# Editing a minibinder against an EAL domain protein

The starting design is a 93-residue minibinder that meets its target with a helix and a strand. The target is an EAL domain-containing protein from Lacticaseibacillus manihotivorans, possibly just one domain of it.

Target sequence: MVCPSLAASSIRRIAINLTTAEFSDERVAEALTAFKNEQGGPDELTIEATDVPDTLTMRQITAIYRAGGVRVDIDDVGSDNSFEVVRDLLPYVDGVKFAM

Starting design: EISFYGLNFDEVARKLNKKAKEKKKDPKSPEFDFPDIEIDDDGRPAFFLYIFVAINLIQVLAKSKPSTVSLKIGKKNIKVTKVSPDKLEIYIS

The predicted pose of the binder on its target:
Amino acid sequence: MVCPSLAASSIRRIAINLTTAEFSDERVAEALTAFKNEQGGPDELTIEATDVPDTLTMRQITAIYRAGGVRVDIDDVGSDNSFEVVRDLLPYVDGVKFAM
Amino acid sequence: EISFYGLNFDEVARKLNKKAKEKKKDPKSPEFDFPDIEIDDDGRPAFFLYIFVAINLIQVLAKSKPSTVSLKIGKKNIKVTKVSPDKLEIYIS
């Protein structure tokens, strides 16, 4: 185990911006869920997806993250991610952020 | 394996903390510049290493006043921003 500890820090929440290729990688999912759940991990770990995969892939990978207590939000709705695509993904994510 | 092509994550964290301390004593720059870290990337995705380095930057930001720290690893840029007293945002580009 090589993850840093937040126990000596005021930091409790971490958000990280990831692409589909990144957050869909099972090795990344295992690393992030391990970080969230190991002693000294953050109270909240959020992936802010900058693009999105198809619905089946999103369902599968978010089930892994959700089981590990990691949130997945969709970023830039209305710019890089159309509302129609995002609507089909809403059951599987924990939040959305609209483009300004 | 514990090491990733000889990279020790605790050693990386110590080097980043040392550079942040040196930067505080020289306030002429608004952001930290860290040396490039060369990476041999054949057995793991380079992305995973970047996440570990970004997480190690947390300790640097917890001990310093800058709201943003930037680091280059190979050809990737990692920016870590303290967006509130308890929250970090991590960007890899």

The binder's second helix lays F47, F48, I51, F52, I55 and I58 against a largely hydrophobic surface that includes the target's L6, I11, I16, L18, V28 and F35. Alongside it, binder residues 86 to 90 pair backbone to backbone with the target's R12 to N17.

All structures here are computed, as is every verdict on binding; nothing is measured. Each step is compared with the working design, the best one so far.

## P45L+E89K

Q: The binder's P45 has no steady target contact, and its E89 sits near the like-charged target E48. What do leucine and lysine do?

A: Computed binding stays about level, and neither edit is kept. L45 grazes target R27. K89 forms a salt bridge with target E48 but lies near target K97, so it may trade one repulsion for another.

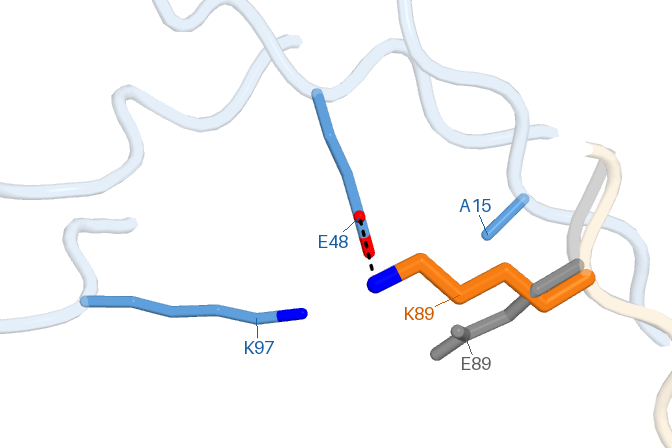
E89K near target A15, E48 and K97, with the old side chain gray, the new one orange and target residues blue. Dashes in these pictures mark polar contacts in a single prediction; some don't hold up in repeat predictions, and the text doesn't count them.

## I90Q

Q: On the binder's pairing strand, I90 packs against target I14 and I16 while its backbone hydrogen-bonds to A15 and N17. Can glutamine stand in?

A: The variant is expected to be a much weaker binder and is dropped. It yields no reliable pose to inspect, but a polar amide probably suits those isoleucines poorly.

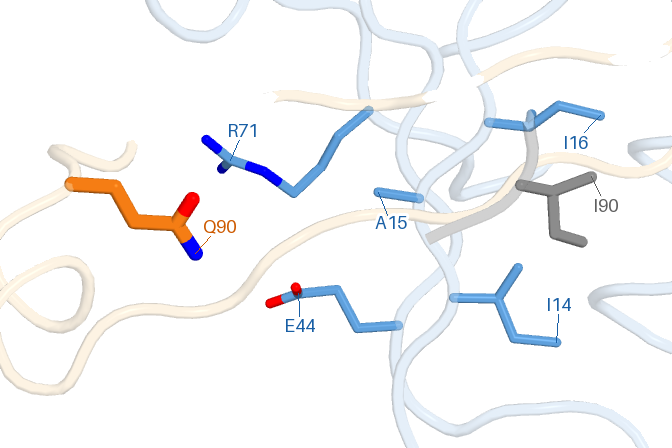
I90Q laid onto the earlier pose, with target I14, A15, I16, E44 and R71.

## I58G

Q: The binder's I58 rests on target L6 and I11. What happens if glycine removes that side chain?

A: Computed binding goes up sharply, and I58G enters the working design. G58 only brushes target I11, but binder F48 gains target M1, and binder F52 gains M1 and P4. Glycine usually costs a helix stability, yet here the lost bulk may let the whole helix seat better.

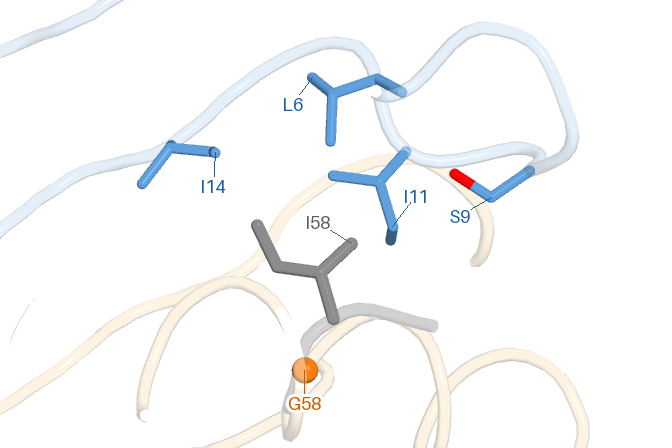
I58G with target L6, S9, I11 and I14.

## G6N+I55R

Q: The binder's G6 has no steady target contact, while its I55 packs on target P4 and F35. How do asparagine and arginine fare?

A: The predicted effect is strongly negative, so both are discarded. N6 stays off the interface; R55 keeps target F35 and forms a salt bridge with E38. The pose shifts, and binder F48 loses target M1, R27 and V28. This step cannot apportion the blame.

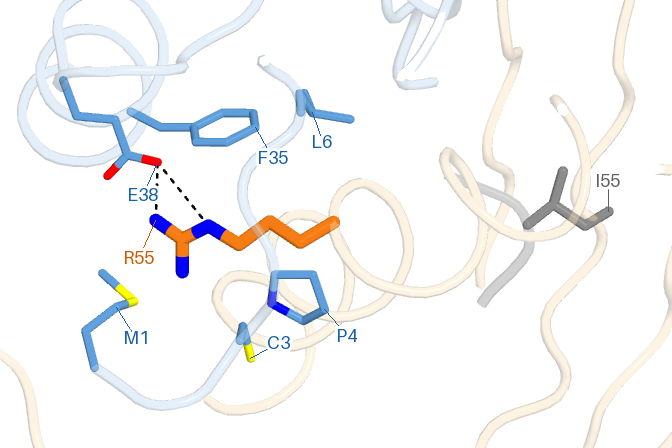
I55R with target M1, C3, P4, L6, F35 and E38, the old binder laid onto the new pose.

## I55R

Q: What if arginine replaces binder I55, against target P4 and F35, with no other edit?

A: Alone, I55R is predicted to diminish binding greatly, and it is rejected. The salt bridge to target E38 returns, and binder F48 loses the same partners. A long, charged side chain seems to disturb packing along the helix more than the bridge can repay.

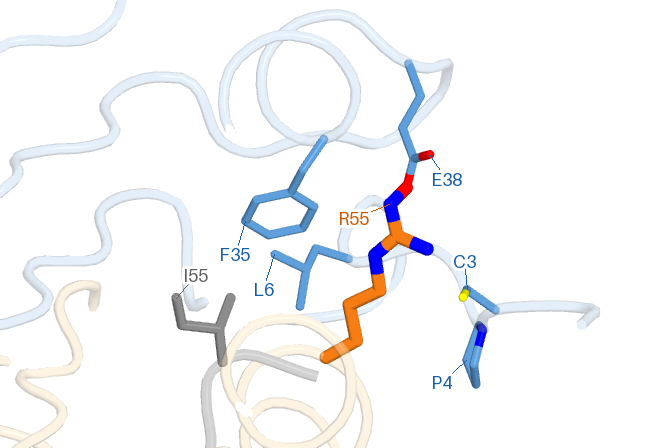
I55R with target C3, P4, L6, F35 and E38, the old binder laid onto the new pose.

## Q59D

Q: The binder's Q59 hydrogen-bonds to the backbone of target S5 and leans on L6. What does aspartate do there?

A: Computed binding goes down, so Q59 stays. D59 hardly reaches target S5 and S9, and binder F52 and I55 both lose target P4. Aspartate is shorter and cannot donate a hydrogen bond, which likely loosens the hold on this loop.

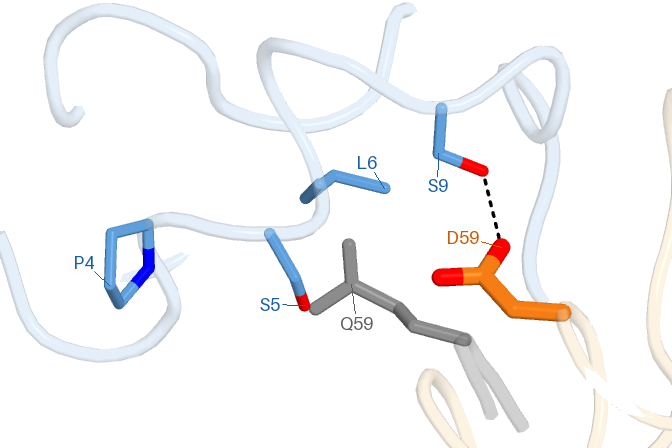
Q59D with target P4, S5, L6 and S9.

## I51L+I55R

Q: Binder I51 touches target L18, and binder I55 touches P4 and F35. How does leucine pair with arginine?

A: This pair is expected to make a far weaker binder and is set aside. In a shifted pose, L51 meets target L32 and F35, while R55 meets L6 and F35 and bridges to E38. Binder F48 again loses contacts, a pattern the arginine produces by itself.

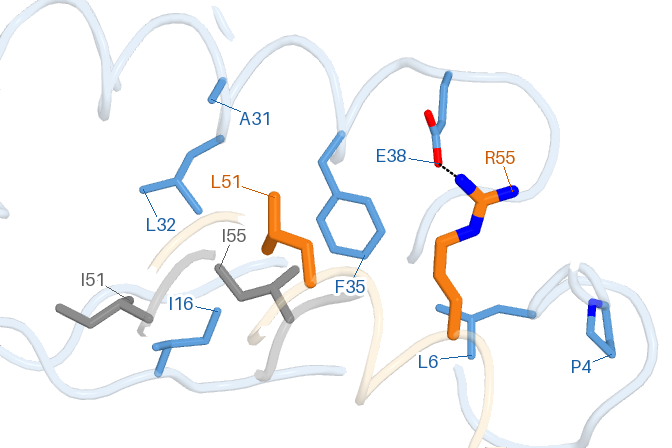
I51L+I55R with target P4, L6, I16, A31, L32, F35 and E38, the old binder laid onto the new pose.

## F52Y+I55R

Q: Binder F52 nestles among target M1, C3, P4, A31 and F35, and binder I55 shares P4 and F35. What follows from tyrosine plus arginine?

A: Predicted binding falls steeply, and neither is retained. The pose moves, Y52 holds only target C3, and R55 skims P4 and L6. Both edits bring polar groups into a greasy patch, so either could contribute.

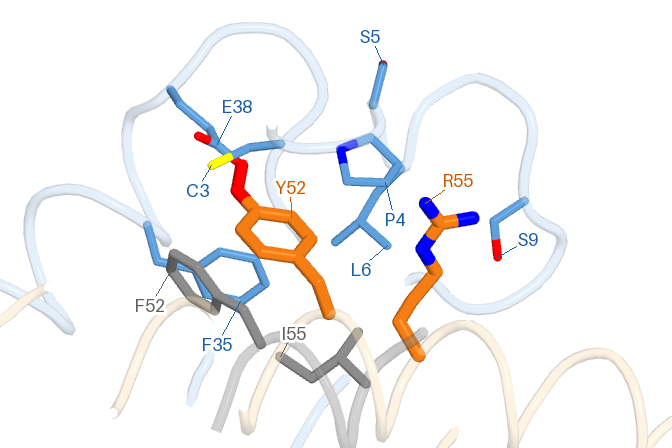
F52Y+I55R with target C3, P4, S5, L6, S9, F35 and E38, the old binder laid onto the new pose.

## K87E

Q: Binder K87 lies against target R13, positive beside positive. What does reversing its charge do?

A: The predicted effect is negative, and K87 remains. E87 does form a salt bridge with target R13, but binder F48 loses target R27 and V28, and binder F52 loses M1. That packing may matter more than the charge pair, though the contacts don't show why it changes.

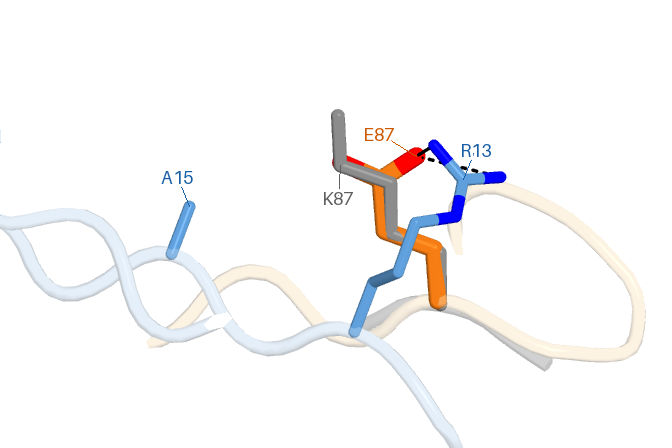
K87E with target R13 and A15.

## R44K+E89N

Q: Binder R44 makes no lasting target contact, and binder E89 now just grazes target A15. What about lysine and asparagine?

A: Together they are predicted to boost binding, and both join I58G in the working design. K44 stays off the interface. N89 hydrogen-bonds to target N17, and binder I90 adds a backbone hydrogen bond to that residue. Firmer strand pairing is a plausible reason, although neither edit is tested alone.

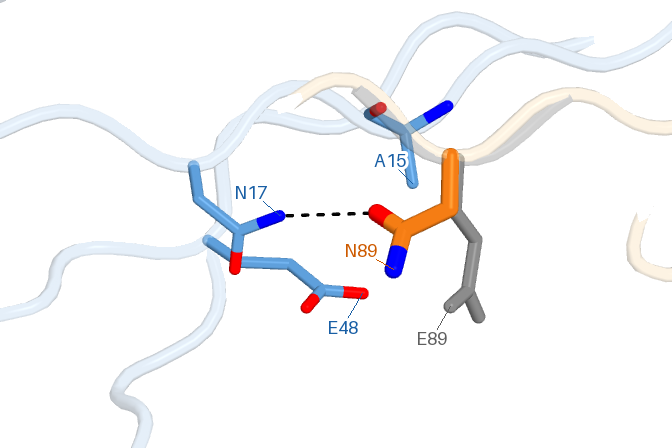
E89N with target A15, N17 and E48.

## G6N

Q: Binder G6 sits in a loop with no steady target partner. Does asparagine alone matter there?

A: Computed binding drops a long way, so glycine stays. N6 has no steady partner either, yet binder I51, F52 and Q59 lose target L18, A31 and S9, respectively. The contacts don't reveal the cause; perhaps the binder's own loop needs glycine's backbone freedom.

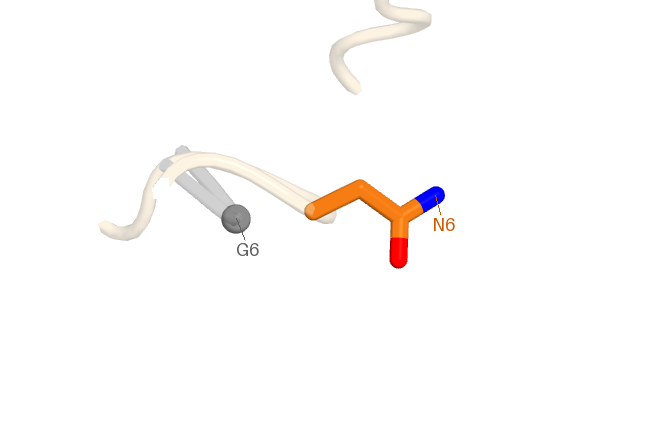
G6N, the old binder laid onto the new pose, with no target residue near enough to draw.

## I55R+N56R

Q: Binder I55 now packs on target P4, I14 and F35, while binder N56 barely reaches P4. What if both become arginine?

A: A much weaker binder is expected, and the pair is dropped. R55 hydrogen-bonds to the backbone of target L6 and G40, and R56 brushes L6. The pose shifts and binder F47 and F48 lose partners, again suggesting that polar contacts at 55 come at the cost of helix packing.

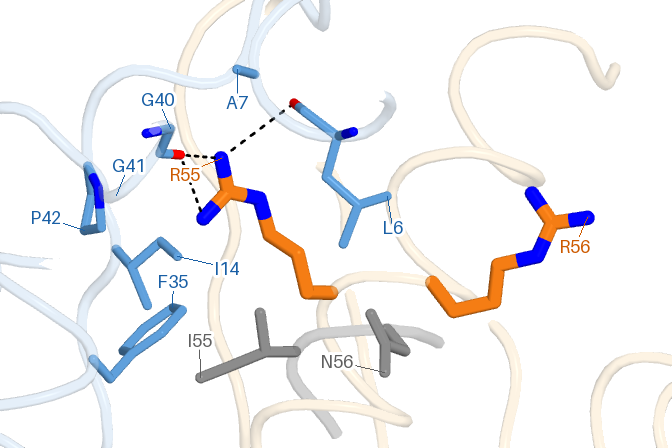
I55R+N56R with target L6, A7, I14, F35, G40, G41 and P42.

## F48M+I55R

Q: Binder F48 covers target M1, R27, V28 and A31, and binder I55 meets P4, I14 and F35. How do methionine and arginine compare?

A: The predicted effect is heavily negative; neither is carried forward. In an altered pose, M48 only skims target A31 and F35, and R55 keeps just F35. Losing the broad aromatic ring may hurt, but the arginine obscures its share.

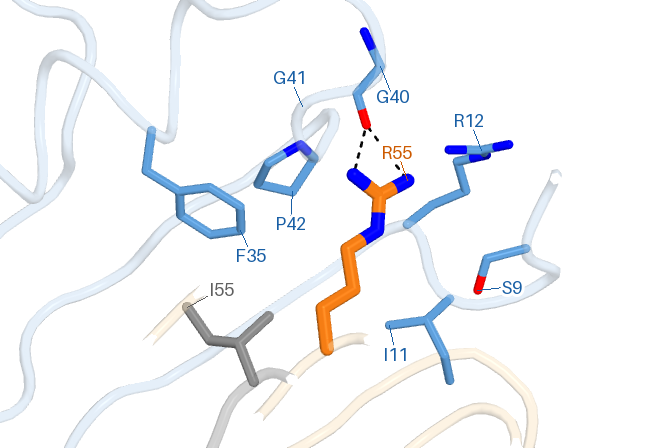
I55R with target S9, I11, R12, F35, G40, G41 and P42.

## A46V+I51E

Q: Binder A46 lightly touches target R27, and binder I51 packs on L18 and L32. What do valine and glutamate bring?

A: Computed binding goes far down, and both are rejected. The pose changes, V46 grazes target M1, and E51 ends up near target E22. Swapping hydrophobic packing for like-charge repulsion is the likelier cause, though it is not isolated.

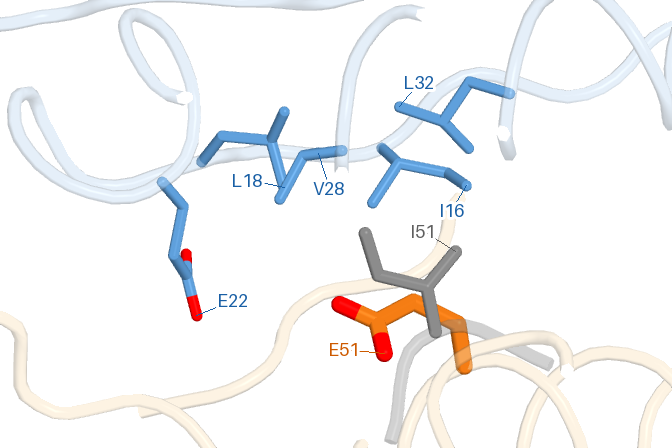
I51E with target I16, L18, E22, V28 and L32.

## I55R

Q: With K44 and N89 in place, what does arginine alone do in place of binder I55, next to target P4, I14 and F35?

A: It is again predicted to diminish binding severely, so I55 stays. R55 touches target M1 and F35 and bridges to E38, with a backbone hydrogen bond to S5. But the pose shifts and binder F47 loses target L18 and E22. This site appears to prefer a compact hydrophobic residue.

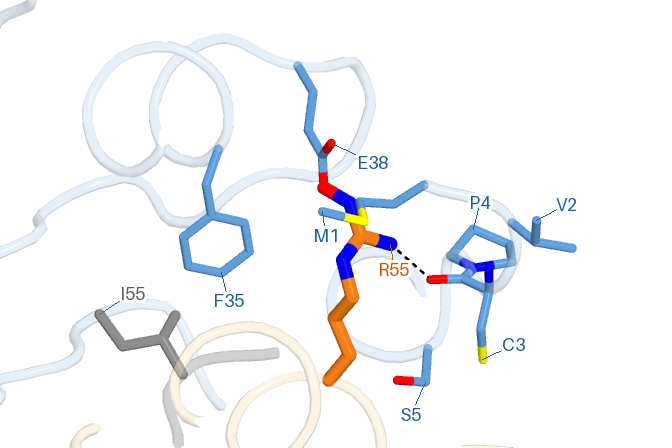
I55R with target M1, V2, C3, P4, S5, F35 and E38, the old binder laid onto the new pose.

## F52Y

Q: Binder F52 contacts target M1, C3, P4, A31 and F35. What does adding just a hydroxyl do?

A: The tyrosine variant is expected to be a far weaker binder and is not kept. Y52 retains only target P4, and binder Q59 loses its hydrogen bond to target S5. The pocket probably lacks room or a polar partner for the hydroxyl.

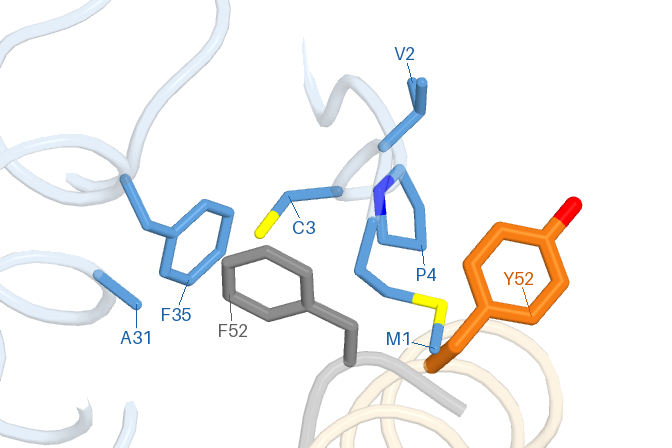
F52Y with target M1, V2, C3, P4, A31 and F35.

## I51L

Q: Binder I51 sits against target L18 and L32. Is its isomer leucine interchangeable?

A: Computed binding declines, and isoleucine stays. L51 keeps target L32 but trades L18 for P4 and F35, while binder F47, F48 and F52 lose target E22, V28 and M1, respectively. Shape seems to count here as well as hydrophobicity.

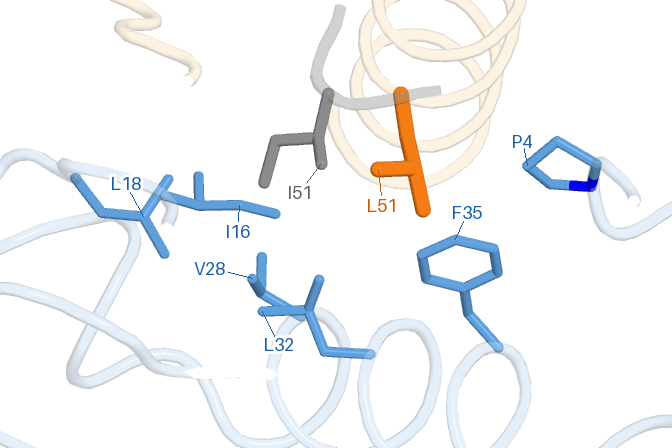
I51L with target P4, I16, L18, V28, L32 and F35.

## N56L+L88W

Q: Binder N56 grazes target P4. Binder L88 packs on target I11 and I14, with backbone bonds to R13 and A15. What do leucine and tryptophan do?

A: The predicted effect is strongly negative, and both are discarded. No dependable pose emerges. Tryptophan may be too bulky for the paired strands, but the edits cannot be separated.

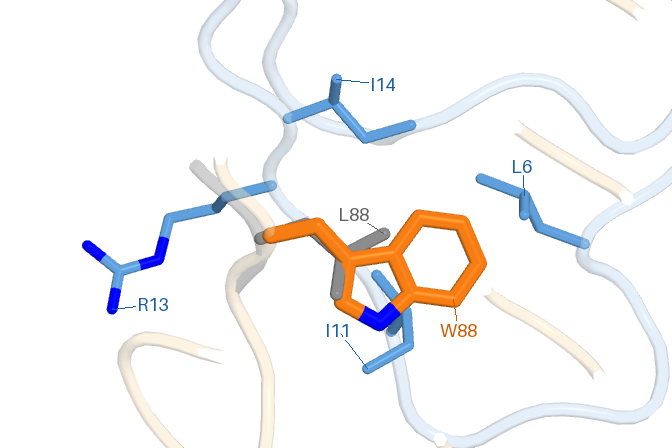
L88W with target L6, I11, R13 and I14.

## What this target wants

The best design overall carries R44K+I58G+E89N. It has a confidently modelled interface and is expected to be a much stronger binder than the start.

Final design: EISFYGLNFDEVARKLNKKAKEKKKDPKSPEFDFPDIEIDDDGKPAFFLYIFVAINLGQVLAKSKPSTVSLKIGKKNIKVTKVSPDKLNIYIS

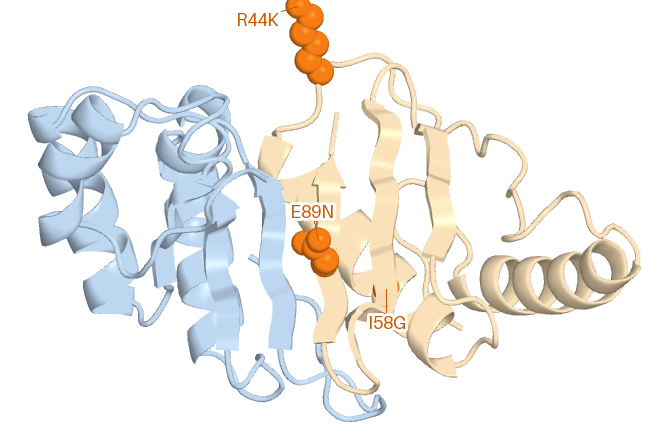
The final complex, with the target pale blue, the binder pale orange and side chains that differ from the start as orange spheres.

The predictions favor a closely fitted hydrophobic helix face on the binder: phenylalanine at 47, 48 and 52, and isoleucine at 51 and 55. Glycine is preferred to isoleucine at 58, and glutamine at 59 has the reach to hydrogen-bond with the target's S5 loop.

They also favor a strand paired with the target's R12 to N17. There, binder D86 forms a salt bridge with target R13, L88 and I90 supply medium-sized hydrophobic packing, and N89, introduced together with K44, hydrogen-bonds to target N17.

The predictions argue against arginine at binder position 55, tyrosine at 52, leucine at 51, aspartate at 59, glutamine at 90 and asparagine in place of the outlying G6. Nor is a new salt bridge enough: those to target E38 and R13 come with lost helix packing and weaker computed binding.